# Fitting an antibody to a bacterial glutathione peroxidase

A loop cysteine, flanked by lysine and glycine, marks this site on a glutathione peroxidase from Bacillota. The binder is an antibody Fv. All structures and binding outcomes here are computed, not measured.

Target sequence: MSVYDYSVLDKAGKEVGLKEFEGKVLVIANTASKCGFTPQYEGLEALYESFKDQGFSVIAVPANEFLEQEPGTNEEVQSFCKLNYGVTFPVMGKAVVRGEGEIPLFTYLTAQQGFKGFTGEKADFMNSFLNEKFPEFMGDDSIKWNFTKFLINRKGEVIGRFEPTVEPSEMKEAIEAALAE

Starting binder: VH: DVQLQESGPSLVKPSQTLSLTCSVTGDSINSLQWSWIRKFPGNRLEYMGYVYLPIGDYYNPSLKSRISITRDTSKNQYYLDLNSVTTEDTATYYCANDIGEYWGQGTLVTVSA VL: DIVLTQSPATLSVTPGNSVSLSCRASQSIVFMFHWYQQKSHESPRLLIKYRDERASGIPSRFSGSGSGTDFTLSINSVETEDFGMYFCQQDFNKDITFGGGTKLEIK

Backbone model:
Amino acid sequence: MSVYDYSVLDKAGKEVGLKEFEGKVLVIANTASKCGFTPQYEGLEALYESFKDQGFSVIAVPANEFLEQEPGTNEEVQSFCKLNYGVTFPVMGKAVVRGEGEIPLFTYLTAQQGFKGFTGEKADFMNSFLNEKFPEFMGDDSIKWNFTKFLINRKGEVIGRFEPTVEPSEMKEAIEAALAE
Amino acid sequence: DVQLQESGPSLVKPSQTLSLTCSVTGDSINSLQWSWIRKFPGNRLEYMGYVYLPIGDYYNPSLKSRISITRDTSKNQYYLDLNSVTTEDTATYYCANDIGEYWGQGTLVTVSA
Amino acid sequence: DIVLTQSPATLSVTPGNSVSLSCRASQSIVFMFHWYQQKSHESPRLLIKYRDERASGIPSRFSGSGSGTDFTLSINSVETEDFGMYFCQQDFNKDITFGGGTKLEIK
């Protein structure tokens, strides 16, 4: 079983099978336009520009269920990503990544790589915020917030999960290792 | 319900630092962005900046060298410091959450010798 | 800086009539665009968020529309409580600015 058994909808609502990315190392991230972590688009673009010619891509899946921080239409999200952050990697249509309506891709990703806690400088903030406002989130492996990133190897296996508190630049070594195998 | 209340001096001398406090009840300042906006005589609004803790912040470029917005989560308060004020900084200062679902009452600050 | 130009500067209207307030951006923006009302001696109040979504508690006679550089606040059947100042605001790439305001007054 691999990520290639799953699909997402593009900005126009057309089904895109992840098998189209077969052989590439992938970062799959749920995203939002109105989030404190939204500047991570810049770091994700930097990773894409650095590694795309080595068989690497980023796939962003916009999601609105975290405080409605993705209020735009699919077309508006495309414009936002391009104009505000110069994003050139694929940005999909909005999807539900947690809870009722959760798309099978994210059920699979979180089953392959569970939540192991927040790390880094912003971990205390995220723990405090979620335990205060969304305590029900903390008991399982579901997506915790915007900009949760999953690393996929060239065989479609989910080999890493990086919580929002991990900046894209911190993923560089893991991406290089995945590219080398 | 969320409530915001500005406090601080109503009169500041030129070249001094203007320091204001926003006290927040009904929500934690550990979420969303928390802003300072001011209204000049003549009804012009200026967005001064926000803090979005600790993930990011924004300061209006015209104020960037003079402005600081900080917080104390244990008191659920956030603060505005505006250095080197002039009479041009005379305004009503508001604190507000996020995109302004809640605003404080506003506090008039006069900069005068 | 993105400049927001509101027109007209003053709009006189008889209660019961409908009006439209214009806000034009100096360059294209996306959807982080909001409308605020401020009556005399009150704090600003959020009316419309994200171009067209009414804020909590805002009467349905208020509506927002537009995209790119041109945005409109519409008030259907103006009521006496609607008189005051109206401001647009945008956020594009951390360039957050307000328009100069439109004063809505009784004709």

The prefixes H: and L: mark the binder's heavy and light chains, and unprefixed residues belong to the target. Numbering is sequential along each chain. Each design is made from and compared with the parent, the best design so far.

## Design 1

Problem: L:Val30, in CDR-L1, rests against Glu76 and Ser79 on a target helix. How does L:V30W alter the predicted interaction?

Solution: It is greatly diminished, and the parent stays. No reliable binding arrangement emerges, possibly because tryptophan is too bulky here.

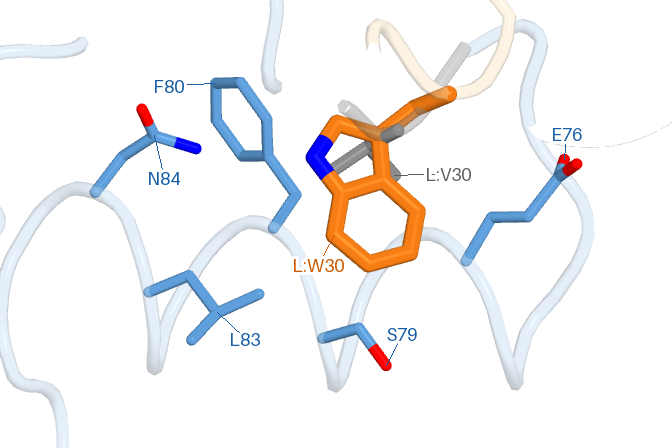
L:V30W near Glu76, Ser79 and Phe80, with the old side chain gray, the new one orange and target residues blue. In every panel, a dashed line is a polar contact in that particular model; the text follows the consensus of the predictions, so the two can differ.

## Design 2

Problem: L:V30Q puts a polar amide in place of the same valine. Is this a predicted downgrade?

Solution: Yes, a large one, and it is discarded. The binder's placement is again uncertain. Both replacements are longer than valine, suggesting that a compact side chain suits this helix.

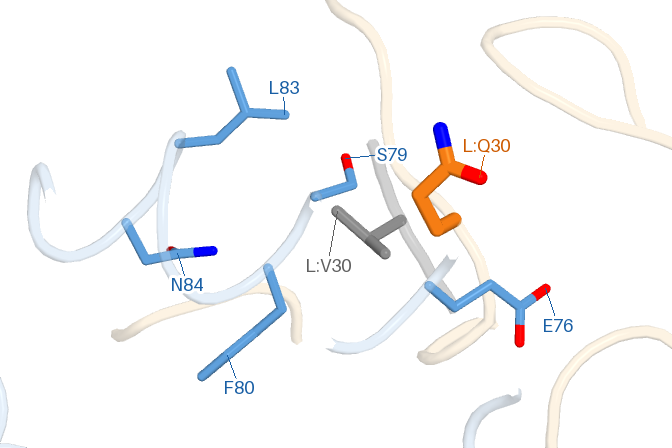
L:V30Q beside Glu76, Ser79 and Phe80.

## Design 3

Problem: H:Ser28 hydrogen-bonds to Glu132, and H:Tyr52 lies against Gly36. After H:S28K/H:Y52V, is the binder expected to attach better?

Solution: No, less well, so the parent stays. The lysine finds no stable partner, and the valine only grazes Gly36. The binder shifts, gaining CDR-H2 contacts with Met126 and Phe129 but losing CDR-H1 contacts with Ser128, Phe129 and Lys133. Either mutation could be responsible.

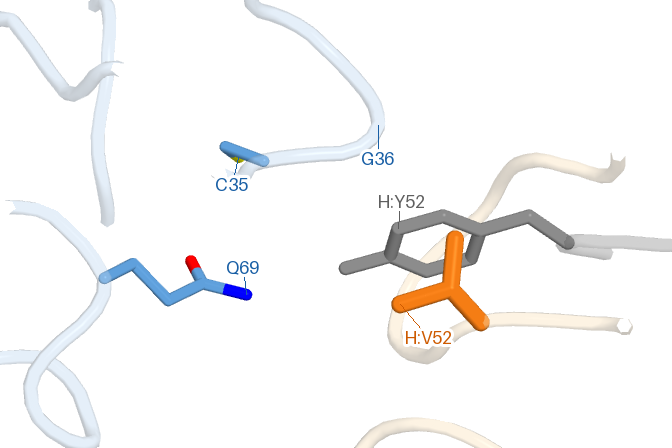
H:Y52V with Cys35, Gly36 and Gln69.

## Design 4

Problem: H:Ser31, in CDR-H1, touches Phe129 on another helix. State how H:S31Y alters the modelled interaction.

Solution: It is enhanced, and this design becomes the parent. Tyrosine lies across Phe125, Ser128, Phe129 and Glu132, hydrogen-bonding to Glu132 and the Ser128 backbone. Its ring and hydroxyl appear to suit this mixed aromatic and polar surface, outweighing a lost bond between H:Asn30 and Ser128.

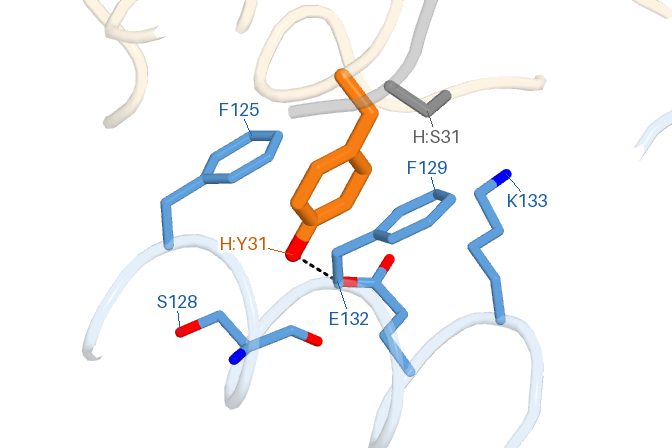
H:S31Y with Phe125, Ser128, Phe129 and Glu132.

## Design 5

Problem: In CDR-H2, H:Leu53 brushes Phe125, while H:Gly56 has no lasting contact. Should H:L53G/H:G56R count as a predicted downgrade?

Solution: No, an upgrade, and both mutations carry forward. H:Gly53 still brushes Phe125, and H:Arg56 just reaches Cys35, Gly36 and Pro39. Such light contacts explain little. Glycine's flexibility or arginine's reach may help.

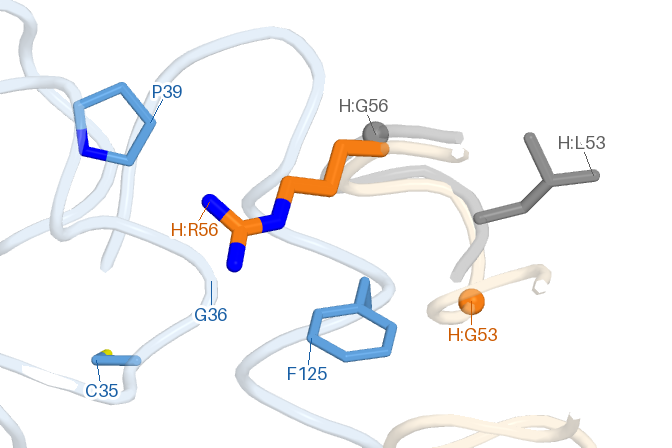
H:L53G/H:G56R with Cys35, Gly36, Pro39 and Phe125.

## Design 6

Problem: H:Arg56 skims the cysteine loop, and L:Met32 nestles against Ser33, Lys34 and Phe80. Does H:R56H/L:M32Y improve predicted attachment?

Solution: No, it is far poorer, and the parent stays. Histidine contacts Gly36 and bonds to its backbone, while H:Tyr52 loses its own bond there. L:Tyr32 keeps only Phe80. A rigid ring may fit less well than flexible methionine, though the two mutations' effects cannot be separated.

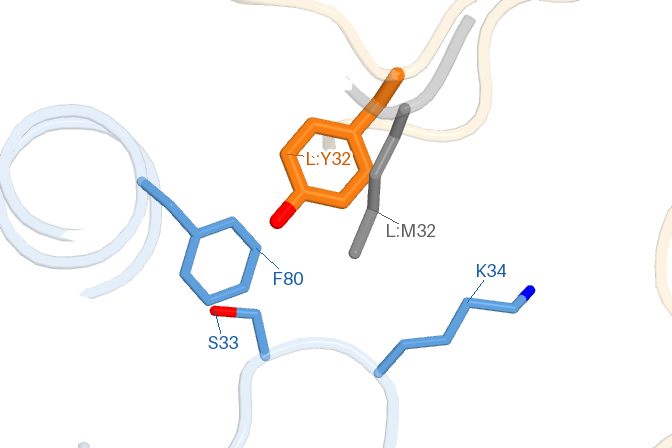
L:M32Y with Ser33, Lys34 and Phe80.

## Design 7

Problem: H:Ile55 contacts Gly36, Phe37, Lys122 and Phe125. L:Phe31 contacts Ser33, Pro71, Gly72, Glu76 and Phe80. What does H:I55Q/L:F31W do to the computed interaction?

Solution: It is sharply diminished, and neither mutation is kept. Glutamine loses Lys122, tryptophan loses Phe80, and neighboring L:Val30 loses Ser79. Added polarity beside two phenylalanines, added bulk in CDR-L1, or both may be costly.

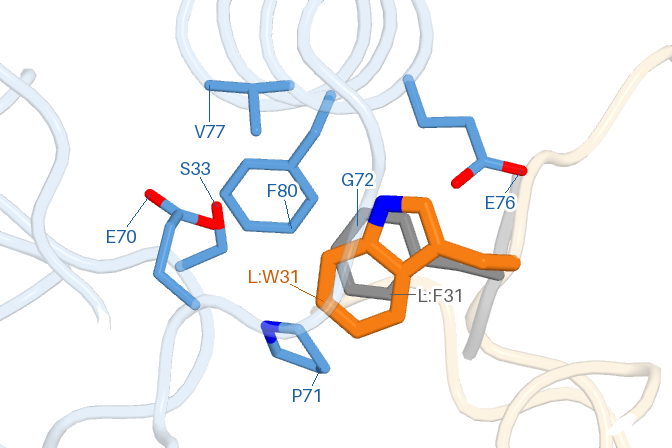
L:F31W among Ser33, Pro71, Gly72, Glu76 and Phe80.

## Design 8

Problem: H:Leu32, in CDR-H1, leans on Leu67. Is H:L32G predicted to be a step down?

Solution: Yes, so leucine stays. Glycine makes no persistent contact. The cost probably reflects lost hydrophobic packing, and perhaps a looser loop.

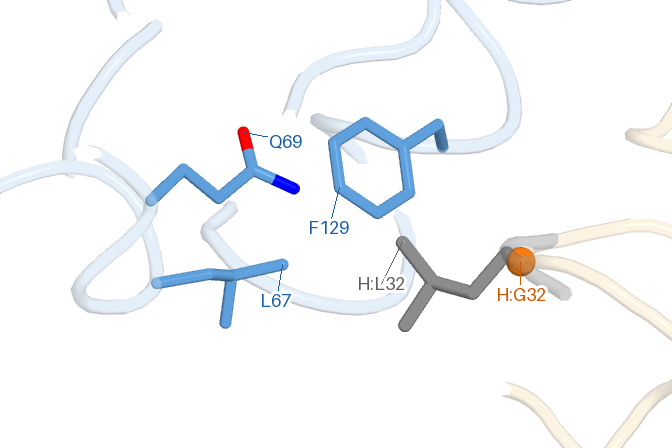
H:L32G with Leu67, Gln69 and Phe129.

## Design 9

Problem: H:Asn30, in CDR-H1, only grazes Phe125. Is the binder expected to hold on better after H:N30W?

Solution: No, about as before, and the parent stays. Tryptophan settles against Phe125, but H:Tyr52 loses its hydrogen bond to the Gly36 backbone. The gain and loss may cancel.

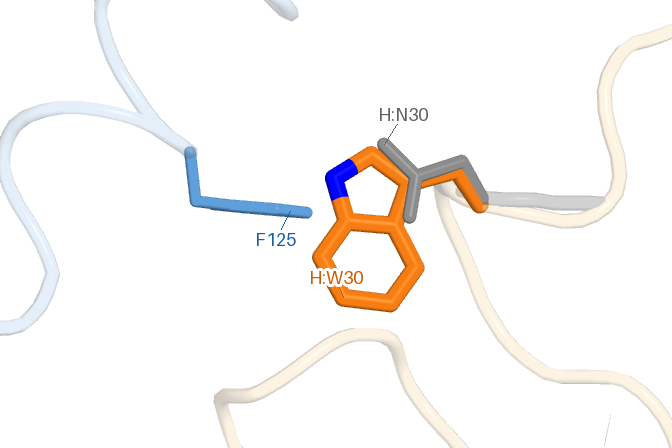
H:N30W beside Phe125.

## Design 10

Problem: In CDR-L3, L:Asp91 lightly touches Lys34, and L:Asn93 brushes Asn84. State how L:D91E/L:N93K alters the predicted interaction.

Solution: It is enhanced, giving a new parent. L:Glu91 has no stable partner, while L:Lys93 hydrogen-bonds through its backbone to Asn84. L:Arg51 gains packing against Glu76, although L:Met32 and L:Phe92 lose Phe80. The pair may help by reseating the light chain, since neither new side chain forms a salt bridge with the target.

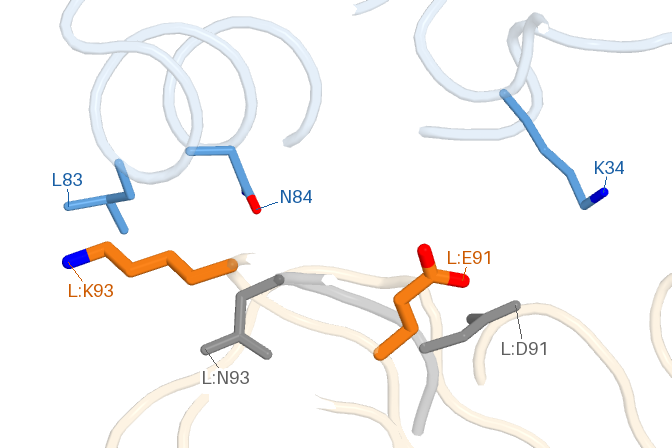
L:D91E/L:N93K with Lys34, Leu83 and Asn84.

## Design 11

Problem: L:Val30 now touches Glu76, Ser79 and Phe80. Is L:V30L a computed downgrade?

Solution: Yes, and valine stays. Leucine keeps Ser79 and Phe80 but loses Glu76. The light chain gains contacts elsewhere, with L:Glu91 taking over the Lys34 salt bridge from H:Asp98, while CDR-H2 loses packing against Cys35 and Pro39. Even one extra carbon here seems to disturb how both chains sit.

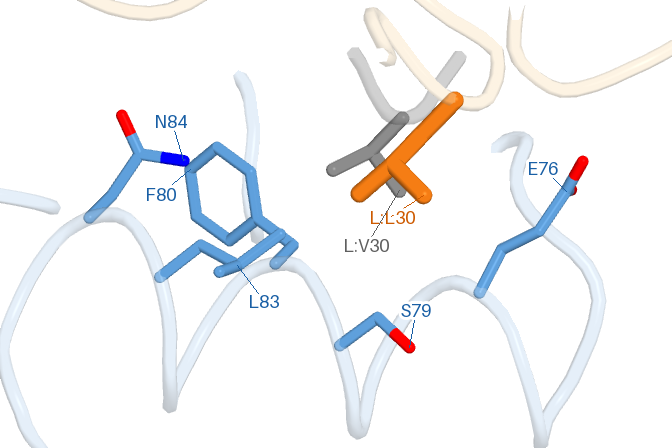
L:V30L beside Glu76, Ser79 and Phe80.

## Design 12

Problem: H:Gln33 just reaches Lys34, and H:Pro54 rests on Phe125. Does the modelled binder attach better after H:Q33R/H:P54G?

Solution: No, far less well, and both are discarded. Arginine holds no lasting contact, and glycine merely skims Lys122 and Phe125. Repulsion from Lys34 and the loss of proline's packing and rigidity are both plausible causes.

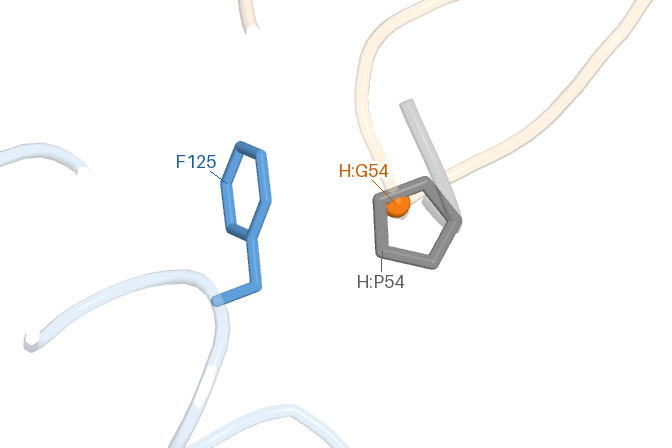
H:P54G beside Phe125.

## Design 13

Problem: H:Q33R alone replaces the CDR-H1 glutamine near Lys34. How does the predicted interaction change?

Solution: It is diminished, and the parent stays. Arginine again finds no partner, perhaps because its charge is unwelcome beside lysine. The loss is smaller than in design 12, suggesting that H:P54G added a cost there.

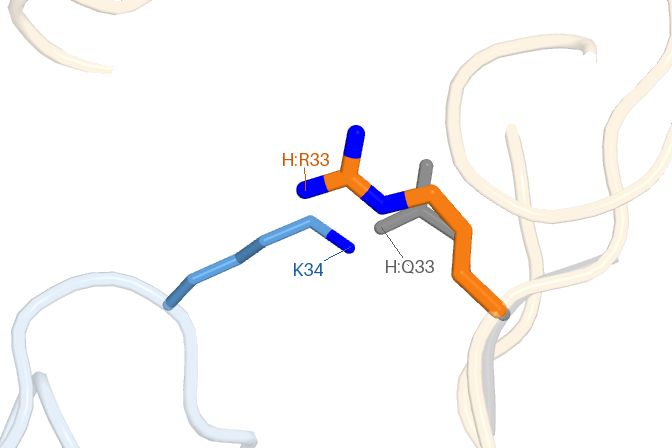
H:Q33R beside Lys34.

## Design 14

Problem: H:Tyr31 spans the helix face from Phe125 to Lys133, while L:Asp52, in CDR-L2, has no regular contact. Is H:Y31S/L:D52S a predicted downgrade?

Solution: Yes, and neither is kept. H:Ser31 retains only Phe129 and lacks tyrosine's hydrogen bonds, although H:Asn30 picks up Phe125. L:Ser52 remains unengaged. Given design 4, removing the tyrosine is the likelier cause.

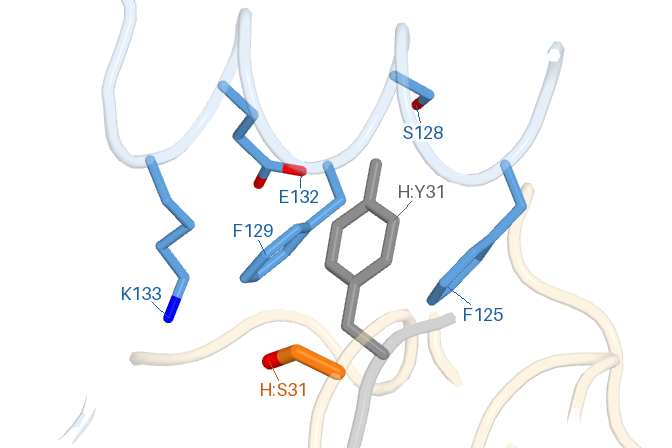
H:Y31S with Phe125, Ser128, Phe129, Glu132 and Lys133.

## Design 15

Problem: H:Arg56 bonds to the Cys35 backbone and lies against Pro39. The L:Lys93 backbone bonds to Asn84. Is attachment expected to improve with H:R56N/L:K93W?

Solution: No, it worsens, so the parent stays. Asparagine bonds to the Gly36 backbone instead and misses Pro39. Tryptophan keeps the Asn84 bond and adds packing, while Lys34 gains a salt bridge with L:Glu91 but loses L:Tyr50. Losing arginine's reach may matter, though neither mutation is tested alone.

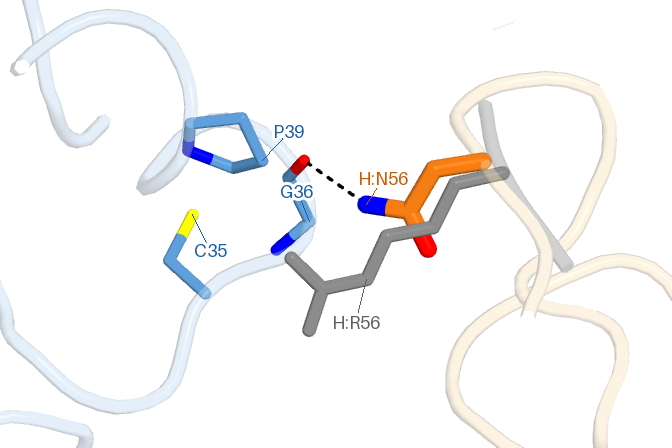
H:R56N with Cys35, Gly36 and Pro39.

## Design 16

Problem: H:Tyr52 covers Cys35 and Gly36, hydrogen-bonding to Gln69 and the Gly36 backbone. H:Pro54 meets Phe125. State how H:Y52V/H:P54R alters the computed interaction.

Solution: It is greatly diminished, and the parent stays. Valine scarcely reaches Gly36, and arginine only brushes Asp124 and Phe125. Lost packing and hydrogen bonds probably explain this, in line with designs 3 and 12, but each mutation's share is unknown.

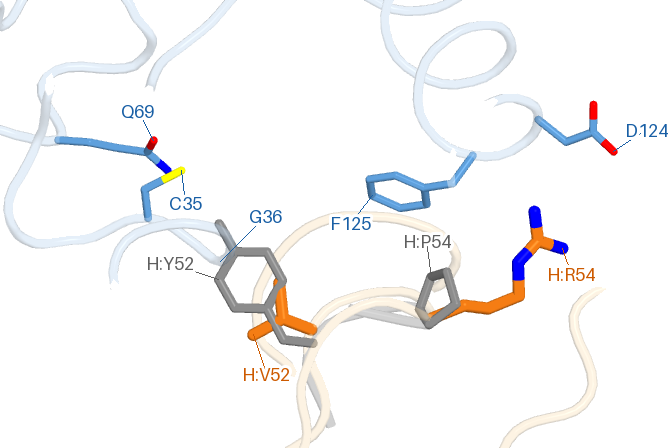
H:Y52V/H:P54R with Cys35, Gly36, Gln69, Asp124 and Phe125.

## What the predictions favor

The best overall is design 10, which carries H:S31Y/H:L53G/H:G56R/L:D91E/L:N93K. It is predicted to bind far better than the starting binder, with a confidently modelled interface.

Final binder: VH: DVQLQESGPSLVKPSQTLSLTCSVTGDSINYLQWSWIRKFPGNRLEYMGYVYGPIRDYYNPSLKSRISITRDTSKNQYYLDLNSVTTEDTATYYCANDIGEYWGQGTLVTVSA VL: DIVLTQSPATLSVTPGNSVSLSCRASQSIVFMFHWYQQKSHESPRLLIKYRDERASGIPSRFSGSGSGTDFTLSINSVETEDFGMYFCQQEFKKDITFGGGTKLEIK

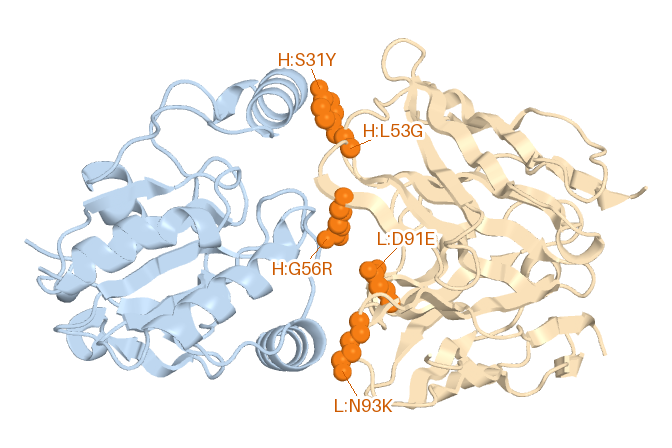
The final complex, with the target pale blue, the binder pale orange and side chains that differ from the start as orange spheres.

On the helix from Phe125 to Lys133, the predictions most clearly favor H:Tyr31, whose ring packs while its hydroxyl can hydrogen-bond. Nonpolar H:Leu32 is favored against Leu67. Paired mutations also suggest keeping hydrophobic H:Pro54 and H:Ile55 beside Phe125, and long hydrogen-bonding side chains, H:Tyr52 and H:Arg56, at the cysteine loop.

Around the helix from Glu76 to Asn84, they favor compact L:Val30 over every larger replacement tried. Aromatic L:Phe31, flexible L:Met32 and the L:Glu91 and L:Lys93 combination are supported only by paired mutations. Salt bridges from H:Asp27 to Lys133, H:Asp98 to Lys34 and L:Arg51 to Glu76 round out the modelled interface, though none is tested directly.

The predictions argue against enlarging the CDR-L1 side chains, placing arginine at H:Gln33 beside Lys34, and trimming heavy-chain side chains that already fit closely against the target.